Designing a minibinder against chemotaxis protein CheC

The target was chemotaxis protein CheC from Eubacteriales.

Target sequence: MKDERELPGGPAAETLLEMGNIGTGSSMASLSHIIGEKVCYAPPVMKTVDYDGLAEWIGYAEENVAAVLIPFTGDINGMLLQIYKEEMTDVILRKLLNTEQVSGEMDGQMLDLLKETANIMASSYLTGLSACVGLRITLSDSAVSMDMTGAIITALIGTAAGTFPGGICIGNNFSTAEAEQKSCMLMVLREDSISEIMKAVEVSG

Starting binder sequence: MKKSEINELLRELRRLRRIIQELGEKYYTGRRLTPEEMQEFHEDHLRNLSKMSINGRRVRFEYDPENGPEFVEEEDD

The two are predicted to dock like this:
């Protein structure tokens, strides 16, 4: 839709970014617990769902990454997408497997460990968000895959156009001292979910 | 690491996920939490993380109102 978008402004933008800050902080604390290291992260920002906006988080250069997609439903609807760059995947797996080196190609057990890490981060994110705005939100089953970054961006845009028309993406990059490549955590919200959030905050006010 | 040890690790991670979900249920009120309730939620979340050791590691967090949860250090117990 050609004229679909302006990002929300004023109180709506403040509310959405407050939600994002709380969810991100909770999520990154959980990751830091899992890997035993400080996680550095950028404050979340809000973008429309288009290629260039997503590529600013995910990267323009093609590379193979781990992606975990977790739909959510309830009082609001959307999905979380977590993208772990190669260095971050390596840190997570080394710390969980208690080894200095992870060699070979990604196998099913390694994918399961990454998926559970992402599930924990997503649960922390949505639990914080739910507390902030008082809405009931349920995570659906997660899906994990290894994919090229361009394919992930294209698939996300296609999903948003078909399922989440007019949707907004709230996201942030994160890294550690040992994993300087910027991984990212993205939340895509349906347009009507933005309205529900604003209602919940004003009524509780 | 043996397959049985990896399976045990997956169980620990799944337990942590359930603890986080239970925290959400504990603080669900149908309304926005007050600033004081929100601070209690954050402190409880960090306390729950600090109770779980992953692969023999236990970490401690402190909540900073300006910067959010802050990693302090691994603890020796």
């Amino acid at each position: 839709m050609k004229d679909e978008r302006e990002l929300p402004g004023g109180p709506a933008a403040e509310t959405l970014l407050e939600m994002g800050n709380i969810g991100t902080g909770s999520s990154m604390a959980s990751l830091s617990h899992i890997i035993g290291e400080k996680v550095c992260y950028a404050p979340p920002v809000m973008k429309t769902v288009d290629y260039d906006g997503l590529a600013e988080w995910i990267g323009y250069a093609e590379e193979n990454v781990a992606a975990v997609l977790i739909p959510f439903t309830g009082d609001i609807n959307g999905m979380l997408l977590q993208i772990y760059k190669e260095e971050m995947t390596d840190v997570i797996l080394r710390k969980l497997l208690n080894t200095e080196q992870v060699s070979g190609e990604m196998d099913g057990q390694m994918l399961d460990l990454l998926k559970e890490t992402a599930n924990i981060m997503a649960s922390s994110y949505l639990t914080g968000l739910s507390a902030c705005v008082g809405l009931r939100i349920t995570l659906s089953d997660s899906a994990v895959s290894m994919d090229m970054t361009g394919a992930i961006i294209t698939a996300l845009i296609g999903t948003a156009a078909g399922t989440f028309p007019g949707g907004i993406c709230i996201g942030n990059n994160f890294s550690t001292a040992e994993a300087e490549q910027k991984s990212c955590m993205l939340m895509v919200l349906r347009e009507d979910s933005i309205s529900e959030i604003m209602k919940a905050v004003e009524v509780s006010g | 690491m043996k397959k049985s040890e990896i399976n045990e690790l997956l169980r620990e991670l799944r337990r942590l996920r359930r603890i986080i979900q239970e925290l959400g249920e504990k603080y669900y009120t149908g309304r926005r939490l007050t600033p004081e309730e929100m601070q209690e939620f954050h402190e409880d979340h960090l306390r729950n993380l600090s109770k779980m050791s992953i692969n023999g590691r236990r970490v401690r967090f402190e909540y900073d109102p300006e910067n959010g949860p802050e990693f302090v250090e691994e603890e020796d117990d």

All structures and outcomes described here are model predictions, not laboratory measurements.

Step 1. Leu49Trp was predicted to impair binding, so the starting design remained the current lead. In the binder's second helix, leucine had rested against target Ala29, Ser30 and His33, with a backbone hydrogen bond to His33. Tryptophan reached target Ile120 but gave up Ala29 and that bond, suggesting that its ring was too bulky to sit the same way.

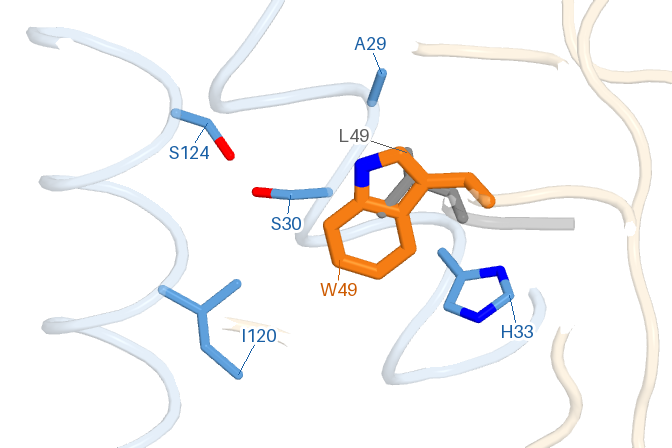
Leu49Trp near target Ala29, Ser30, His33, Ile120 and Ser124, with the old side chain gray, the new one orange and target residues blue. Dashes in these pictures mark polar contacts in a single prediction; some don't hold up in repeat predictions, and the text doesn't count them.

Step 2. Asn7Glu left predicted binding essentially unchanged and was not kept. This first-helix asparagine had only grazed target Gln109, and glutamate found no lasting partner, so the position probably contributed little.

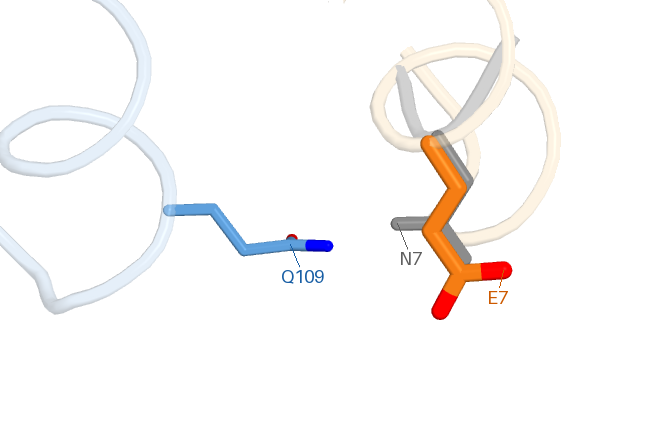
Asn7Glu with target Gln109.

Step 3. For Arg17Lys, the predicted effect was neutral, and arginine stayed. Both side chains extended from the first helix to form a salt bridge with target Glu116 and lie against Asn119. Either long, positively charged residue apparently suited this spot.

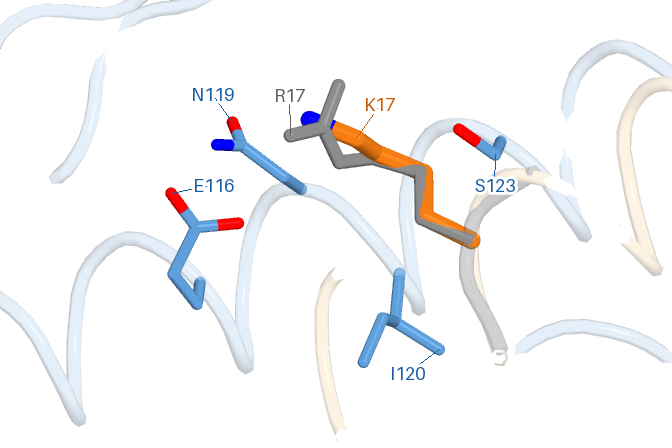
Arg17Lys with target Glu116, Asn119, Ile120 and Ser123.

Step 4. Lys3Glu made no appreciable difference to predicted binding and was dropped. Both residues merely brushed target Gln109 from the start of the first helix, which may be why reversing the charge was tolerated.

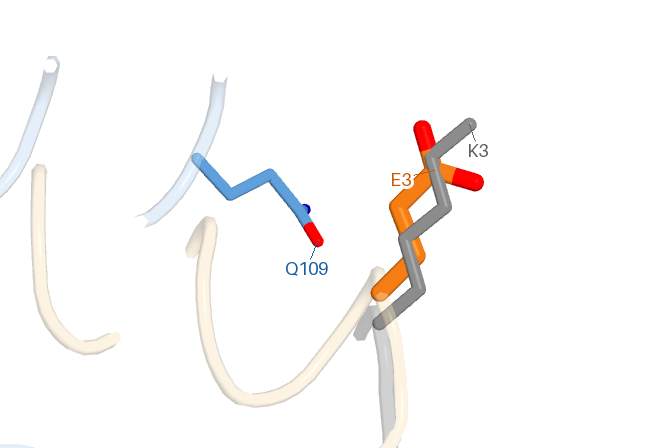
Lys3Glu beside target Gln109.

Step 5. Lys2Ser + Leu9Ile + Phe41Leu was predicted to boost binding and became the current lead. In the first helix, Ile9 kept leucine's contacts with target Leu96 and Leu113 and added Leu97, covering more of this hydrophobic patch. In the second, Leu41 retained target Thr127 but lost phenylalanine's reach to Gly128 and Ala131. Position 2 had no stable contact in either form. The fit of Ile9 was a plausible source of the gain, but no mutation was tested alone.

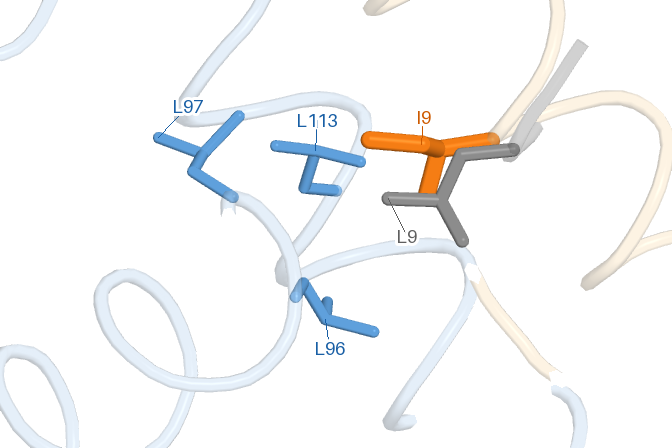
Leu9Ile among target Leu96, Leu97 and Leu113.

Step 6. Arg14Tyr + Arg32Ile + Met52Ala had no clear effect on predicted binding, leaving the current lead in place. Tyr14 still lay against target Glu116, without arginine's salt bridge. In the loop between the helices, Ile32 gave up a salt bridge to target Glu18 and hydrogen bonds to Cys132 and Ser204, but settled against Cys132, Val133, Val201 and Ser204. Nonpolar contact may have offset the lost polar interactions. Position 52 stayed at the fringe of target His33.

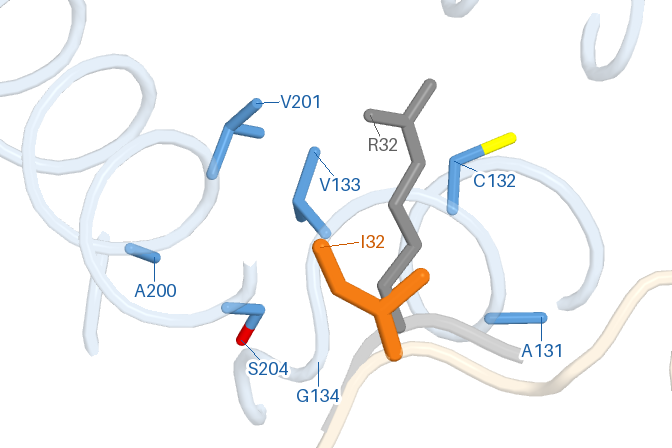
Arg32Ile with target Cys132, Val133, Val201, Ser204 and their neighbors.

Step 7. The predicted effect of Met1Trp + Leu10Gln + Arg57Trp was negative, and the set was discarded. Trp1 spread beyond target Leu97 to Thr99, Val102 and Met110, while polar Gln10 lost leucine's contact with target Glu116. On the binder's first strand, Trp57 moved to target Ile35 and Gly36, ending both a hydrogen bond to the backbone of Lys95 and a close approach of like charges. The new aromatic contacts apparently did not compensate, though no single cause could be isolated.

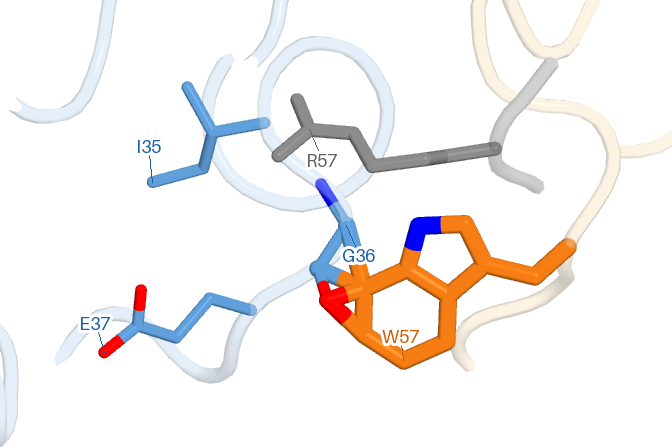
Arg57Trp near target Ile35, Gly36 and Glu37, with the old binder overlaid on the new pose.

Step 8. With Leu13Met + Phe61Tyr, predicted binding held level, and neither was adopted. Met13, in the first helix, preserved contacts with target Leu96, Glu116 and Ile120 and added Thr117, as suits a flexible hydrophobic replacement. Tyr61, on the first strand, stayed against target Ser32 and His33 and hydrogen-bonded to their backbone. Binder Leu10 and Ile20 each lost some contact, perhaps cancelling these additions.

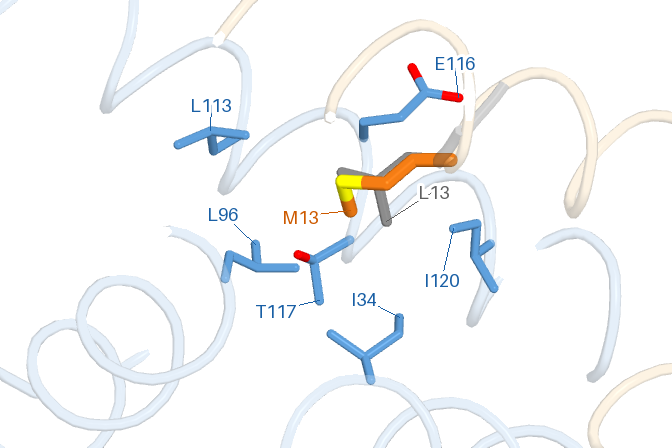
Leu13Met surrounded by target Ile34, Leu96, Leu113, Glu116, Thr117 and Ile120.

Step 9. Leu13Glu was predicted to diminish binding sharply and was rejected. Glutamate kept target Ile120 but lost Leu96 and Glu116, and hydrogen bonds from binder Lys3, His45 and Arg57 disappeared. Since methionine had been tolerated, the likely problem was a negative charge placed in a largely hydrophobic site beside the target's own Glu116.

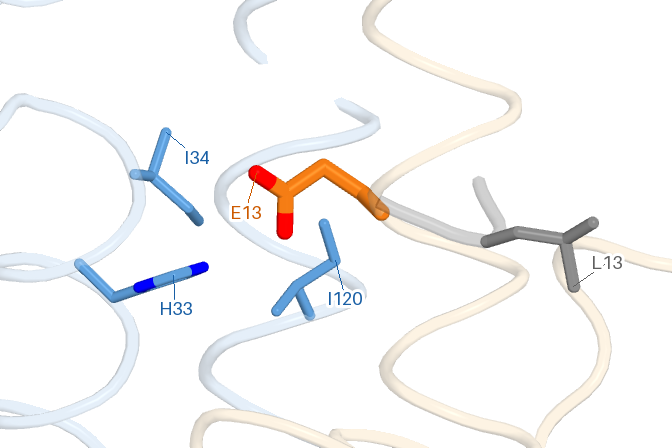
Leu13Glu near target His33, Ile34 and Ile120, with the old binder overlaid on the new pose.

Step 10. Ile6Met + Ile20Ala + Met38Phe had a strongly negative predicted effect and was not retained. In the first helix, Met6 exchanged target Leu113 for Met110, and Ala20 lost isoleucine's contact with target Ser123 and Ser124, though its backbone bonded to Thr127. Phe38, in the second helix, met target Ile22 and Ala131 as methionine had. Poorer packing along the first helix was one possible cause, but crowding by the new ring could not be excluded.

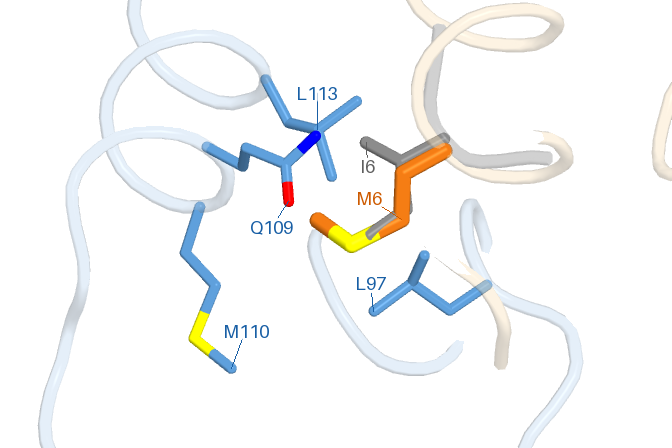
Ile6Met with target Leu97, Gln109, Met110 and Leu113.

Step 11. Arg31Glu + Leu33Phe was predicted to impair binding severely, so the current lead stood. Both lay in the loop between the helices. Phe33 still touched target Ala131 but lacked leucine's backbone-to-backbone hydrogen bond to it, and binder Leu41 came away from target Thr127. Position 31 was peripheral before and after. The ring may have displaced the loop, yet that bond had also vanished without penalty in step 2, so the contacts did not fully explain the drop.

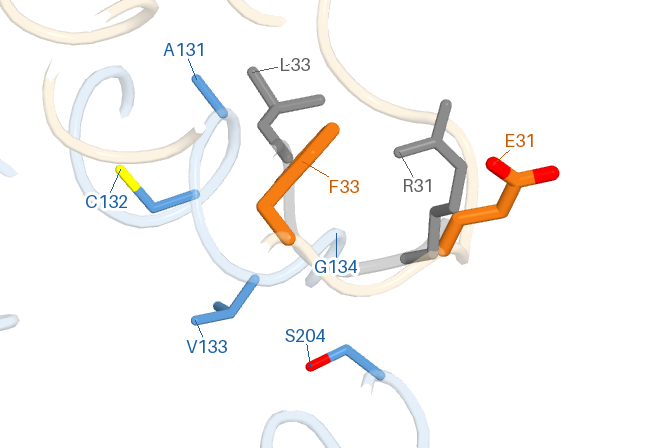
Arg31Glu and Leu33Phe near target Ala131, Cys132, Val133, Gly134 and Ser204.

Step 12. For Leu49Arg, the predicted effect was strongly negative, and leucine was kept. Arginine made no persistent contact where leucine had met target Ala29, Ser30 and His33, and nearby binder His45 lost target Ser26 and Ser30. Together with the tryptophan result, this suggested a site suited to a medium-sized nonpolar side chain.

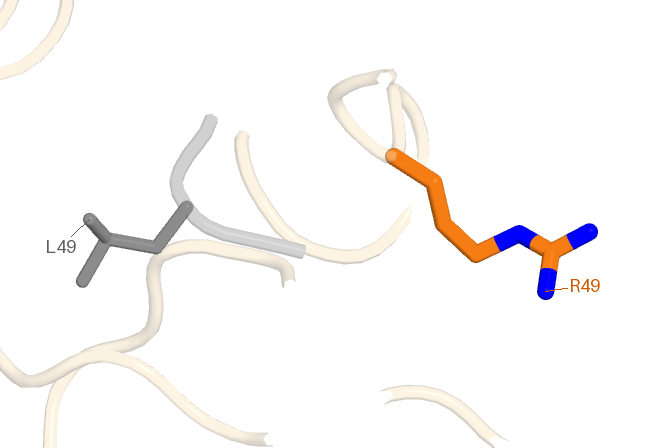
Leu49Arg, with the old binder overlaid on the new pose and no target residue close enough to draw.

Step 13. Ile9Trp + Tyr28Glu + Leu46Ile was predicted to diminish binding greatly and was set aside. Trp9 hydrogen-bonded to the backbone of target Leu96 but no longer nestled among Leu96, Leu97 and Leu113. Glu28, in the loop after the first helix, gained a salt bridge to target Arg136, while position 46 remained marginal to target Ala29. An oversized residue at position 9 seemed the likeliest cause, although it was not tested separately.

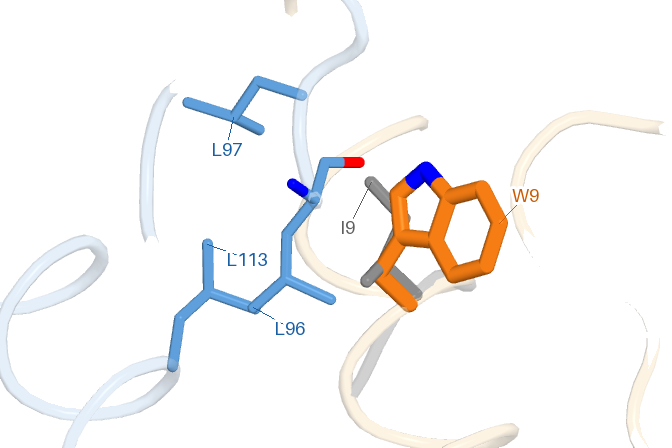
Ile9Trp with target Leu96, Leu97 and Leu113.

Step 14. Gln21Asp + Arg32Glu + Asn67Gln was predicted to impair binding and was not carried forward. Asp21, in the first helix, gained a hydrogen bond to target Ser123, and position 67 on the second strand lost only a faint contact with target Lys38. Glu32 forfeited arginine's salt bridge to target Glu18 and its hold on Cys132 and Ser204. Unlike isoleucine in step 6, it offered no close nonpolar contact in exchange, and its charge may have been repelled by Glu18.

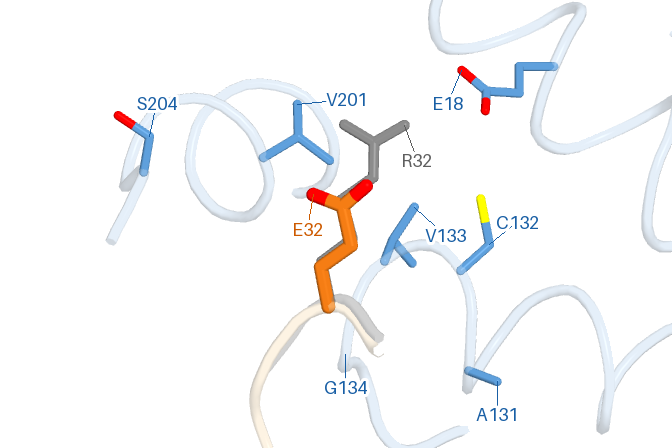
Arg32Glu with target Glu18, Cys132, Val201, Ser204 and their neighbors.

Step 15. The predicted effect of Arg31His + Leu49Gln was strongly negative, and the current lead was unchanged. His31 stayed at the interface's edge, whereas Gln49 lost all of leucine's stable contacts. The binder shifted, drawing its Met38 away from target Ile22. This echoed Leu49Arg and pointed to polarity at position 49, though His31 may have contributed.

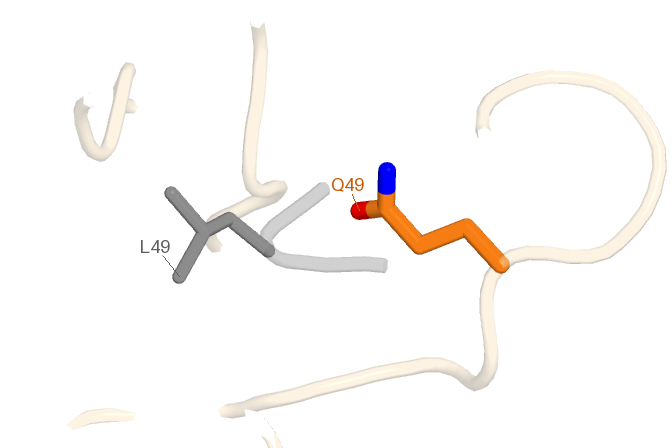
Leu49Gln, with the old binder overlaid on the new pose and no target residue within drawing range.

Step 16. Val59Ser was predicted to improve binding and was adopted into the current lead. On the first strand, valine had only skimmed target His33 and Gly36. Serine sat against His33 and hydrogen-bonded to it, while binder Glu74 gained contact with target Gly36. A small hydroxyl side chain probably suited the polar histidine better than a branched hydrocarbon did.

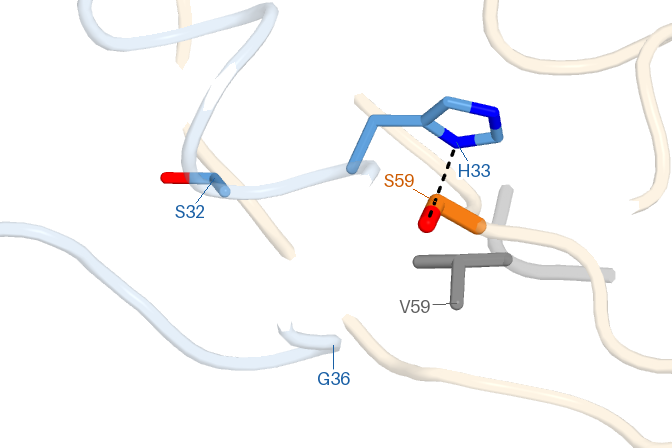
Val59Ser with target Ser32, His33 and Gly36.

Step 17. Gln39Asp + Met52Gln had a positive predicted effect, and both joined the current lead. Position 39, in the second helix, had no stable target contact either way, and loop residue 52 kept its backbone hydrogen bond to target His33. Elsewhere, binder His45 gained a hydrogen bond to target Ser124, and binder Arg32 reached target Val201. The mutated residues' own contacts did not explain the gain, which may have been indirect.

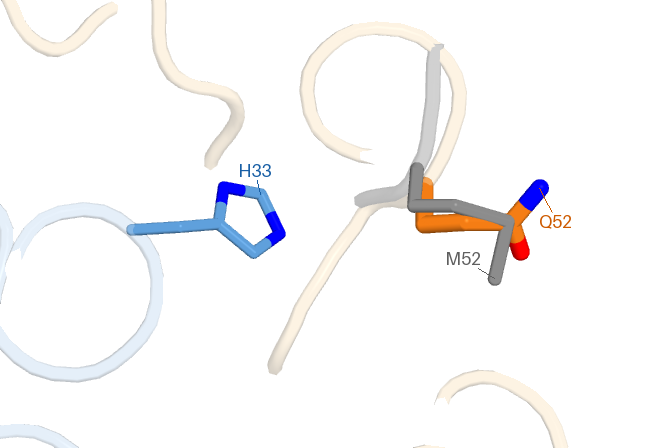
Met52Gln beside target His33.

Step 18. Leu16Ser + Met38Ile left predicted binding about where it was and was not kept. Ser16, in the first helix, largely withdrew from target Ile120, and Ile38 held target Ile22 but lost Ala131. New contacts elsewhere, including a hydrogen bond from binder His42 to target Ser26, may have balanced these losses.

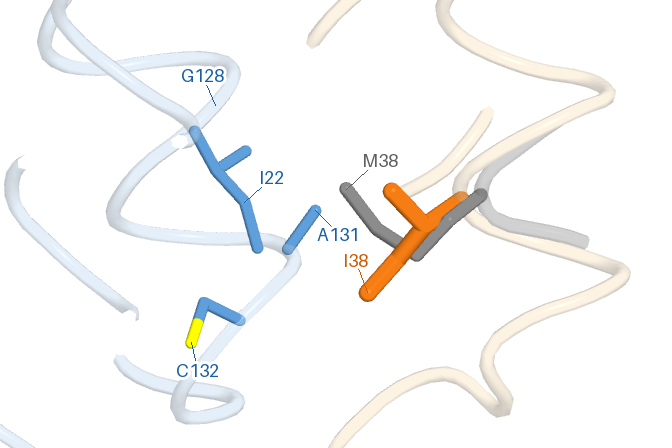
Met38Ile with target Ile22, Gly128, Ala131 and Cys132.

The best design was the lead from step 17, carrying Lys2Ser + Leu9Ile + Gln39Asp + Phe41Leu + Met52Gln + Val59Ser. It was predicted to bind far better than the starting design, with a confidently modelled interface.

Final binder sequence: MSKSEINEILRELRRLRRIIQELGEKYYTGRRLTPEEMDELHEDHLRNLSKQSINGRRSRFEYDPENGPEFVEEEDD

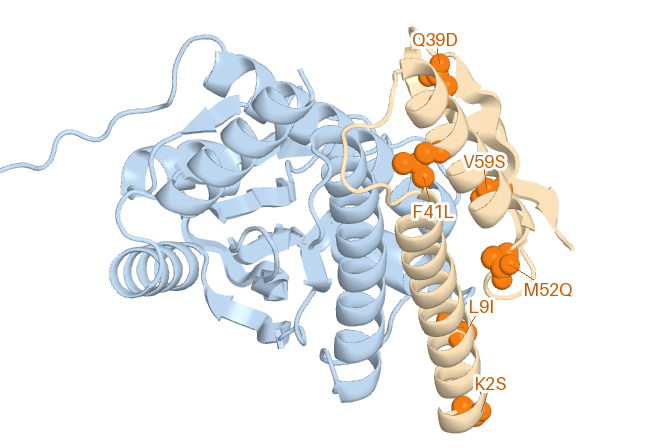
The final complex, with the target pale blue, the binder pale orange and side chains that differ from the start as orange spheres.

The predictions favored a hydrophobic face on the binder's first helix, with Ile6, Ile9, Leu10 and Leu13 covering target Leu96, Leu97, Leu113 and Ile120, and Ile20 lying against target Ser123 and Ser124. Medium-sized aliphatic side chains suited this face. Around target His33, the clearest preferences were leucine at binder position 49 and the small, hydrogen-bonding serine at 59, each supported by single mutations.

Charge preferences were looser. Arginine and lysine served equally at binder position 17 near target Glu116. Position 32, near target Glu18 and Val201, appeared to accept arginine or isoleucine, and Leu33 beside it rested on target Ala131. Binder positions 3 and 7 tolerated glutamate.

The predictions argued most directly against an acidic residue at binder position 13 and a bulky, charged or polar one at 49. Evidence from combined mutations also cautioned against tryptophan at 9, alanine at 20, glutamate at 31 or 32 and phenylalanine at 33. Overall, they favored close-fitting nonpolar side chains in the core and a well-placed hydrogen bond at target His33 over added bulk.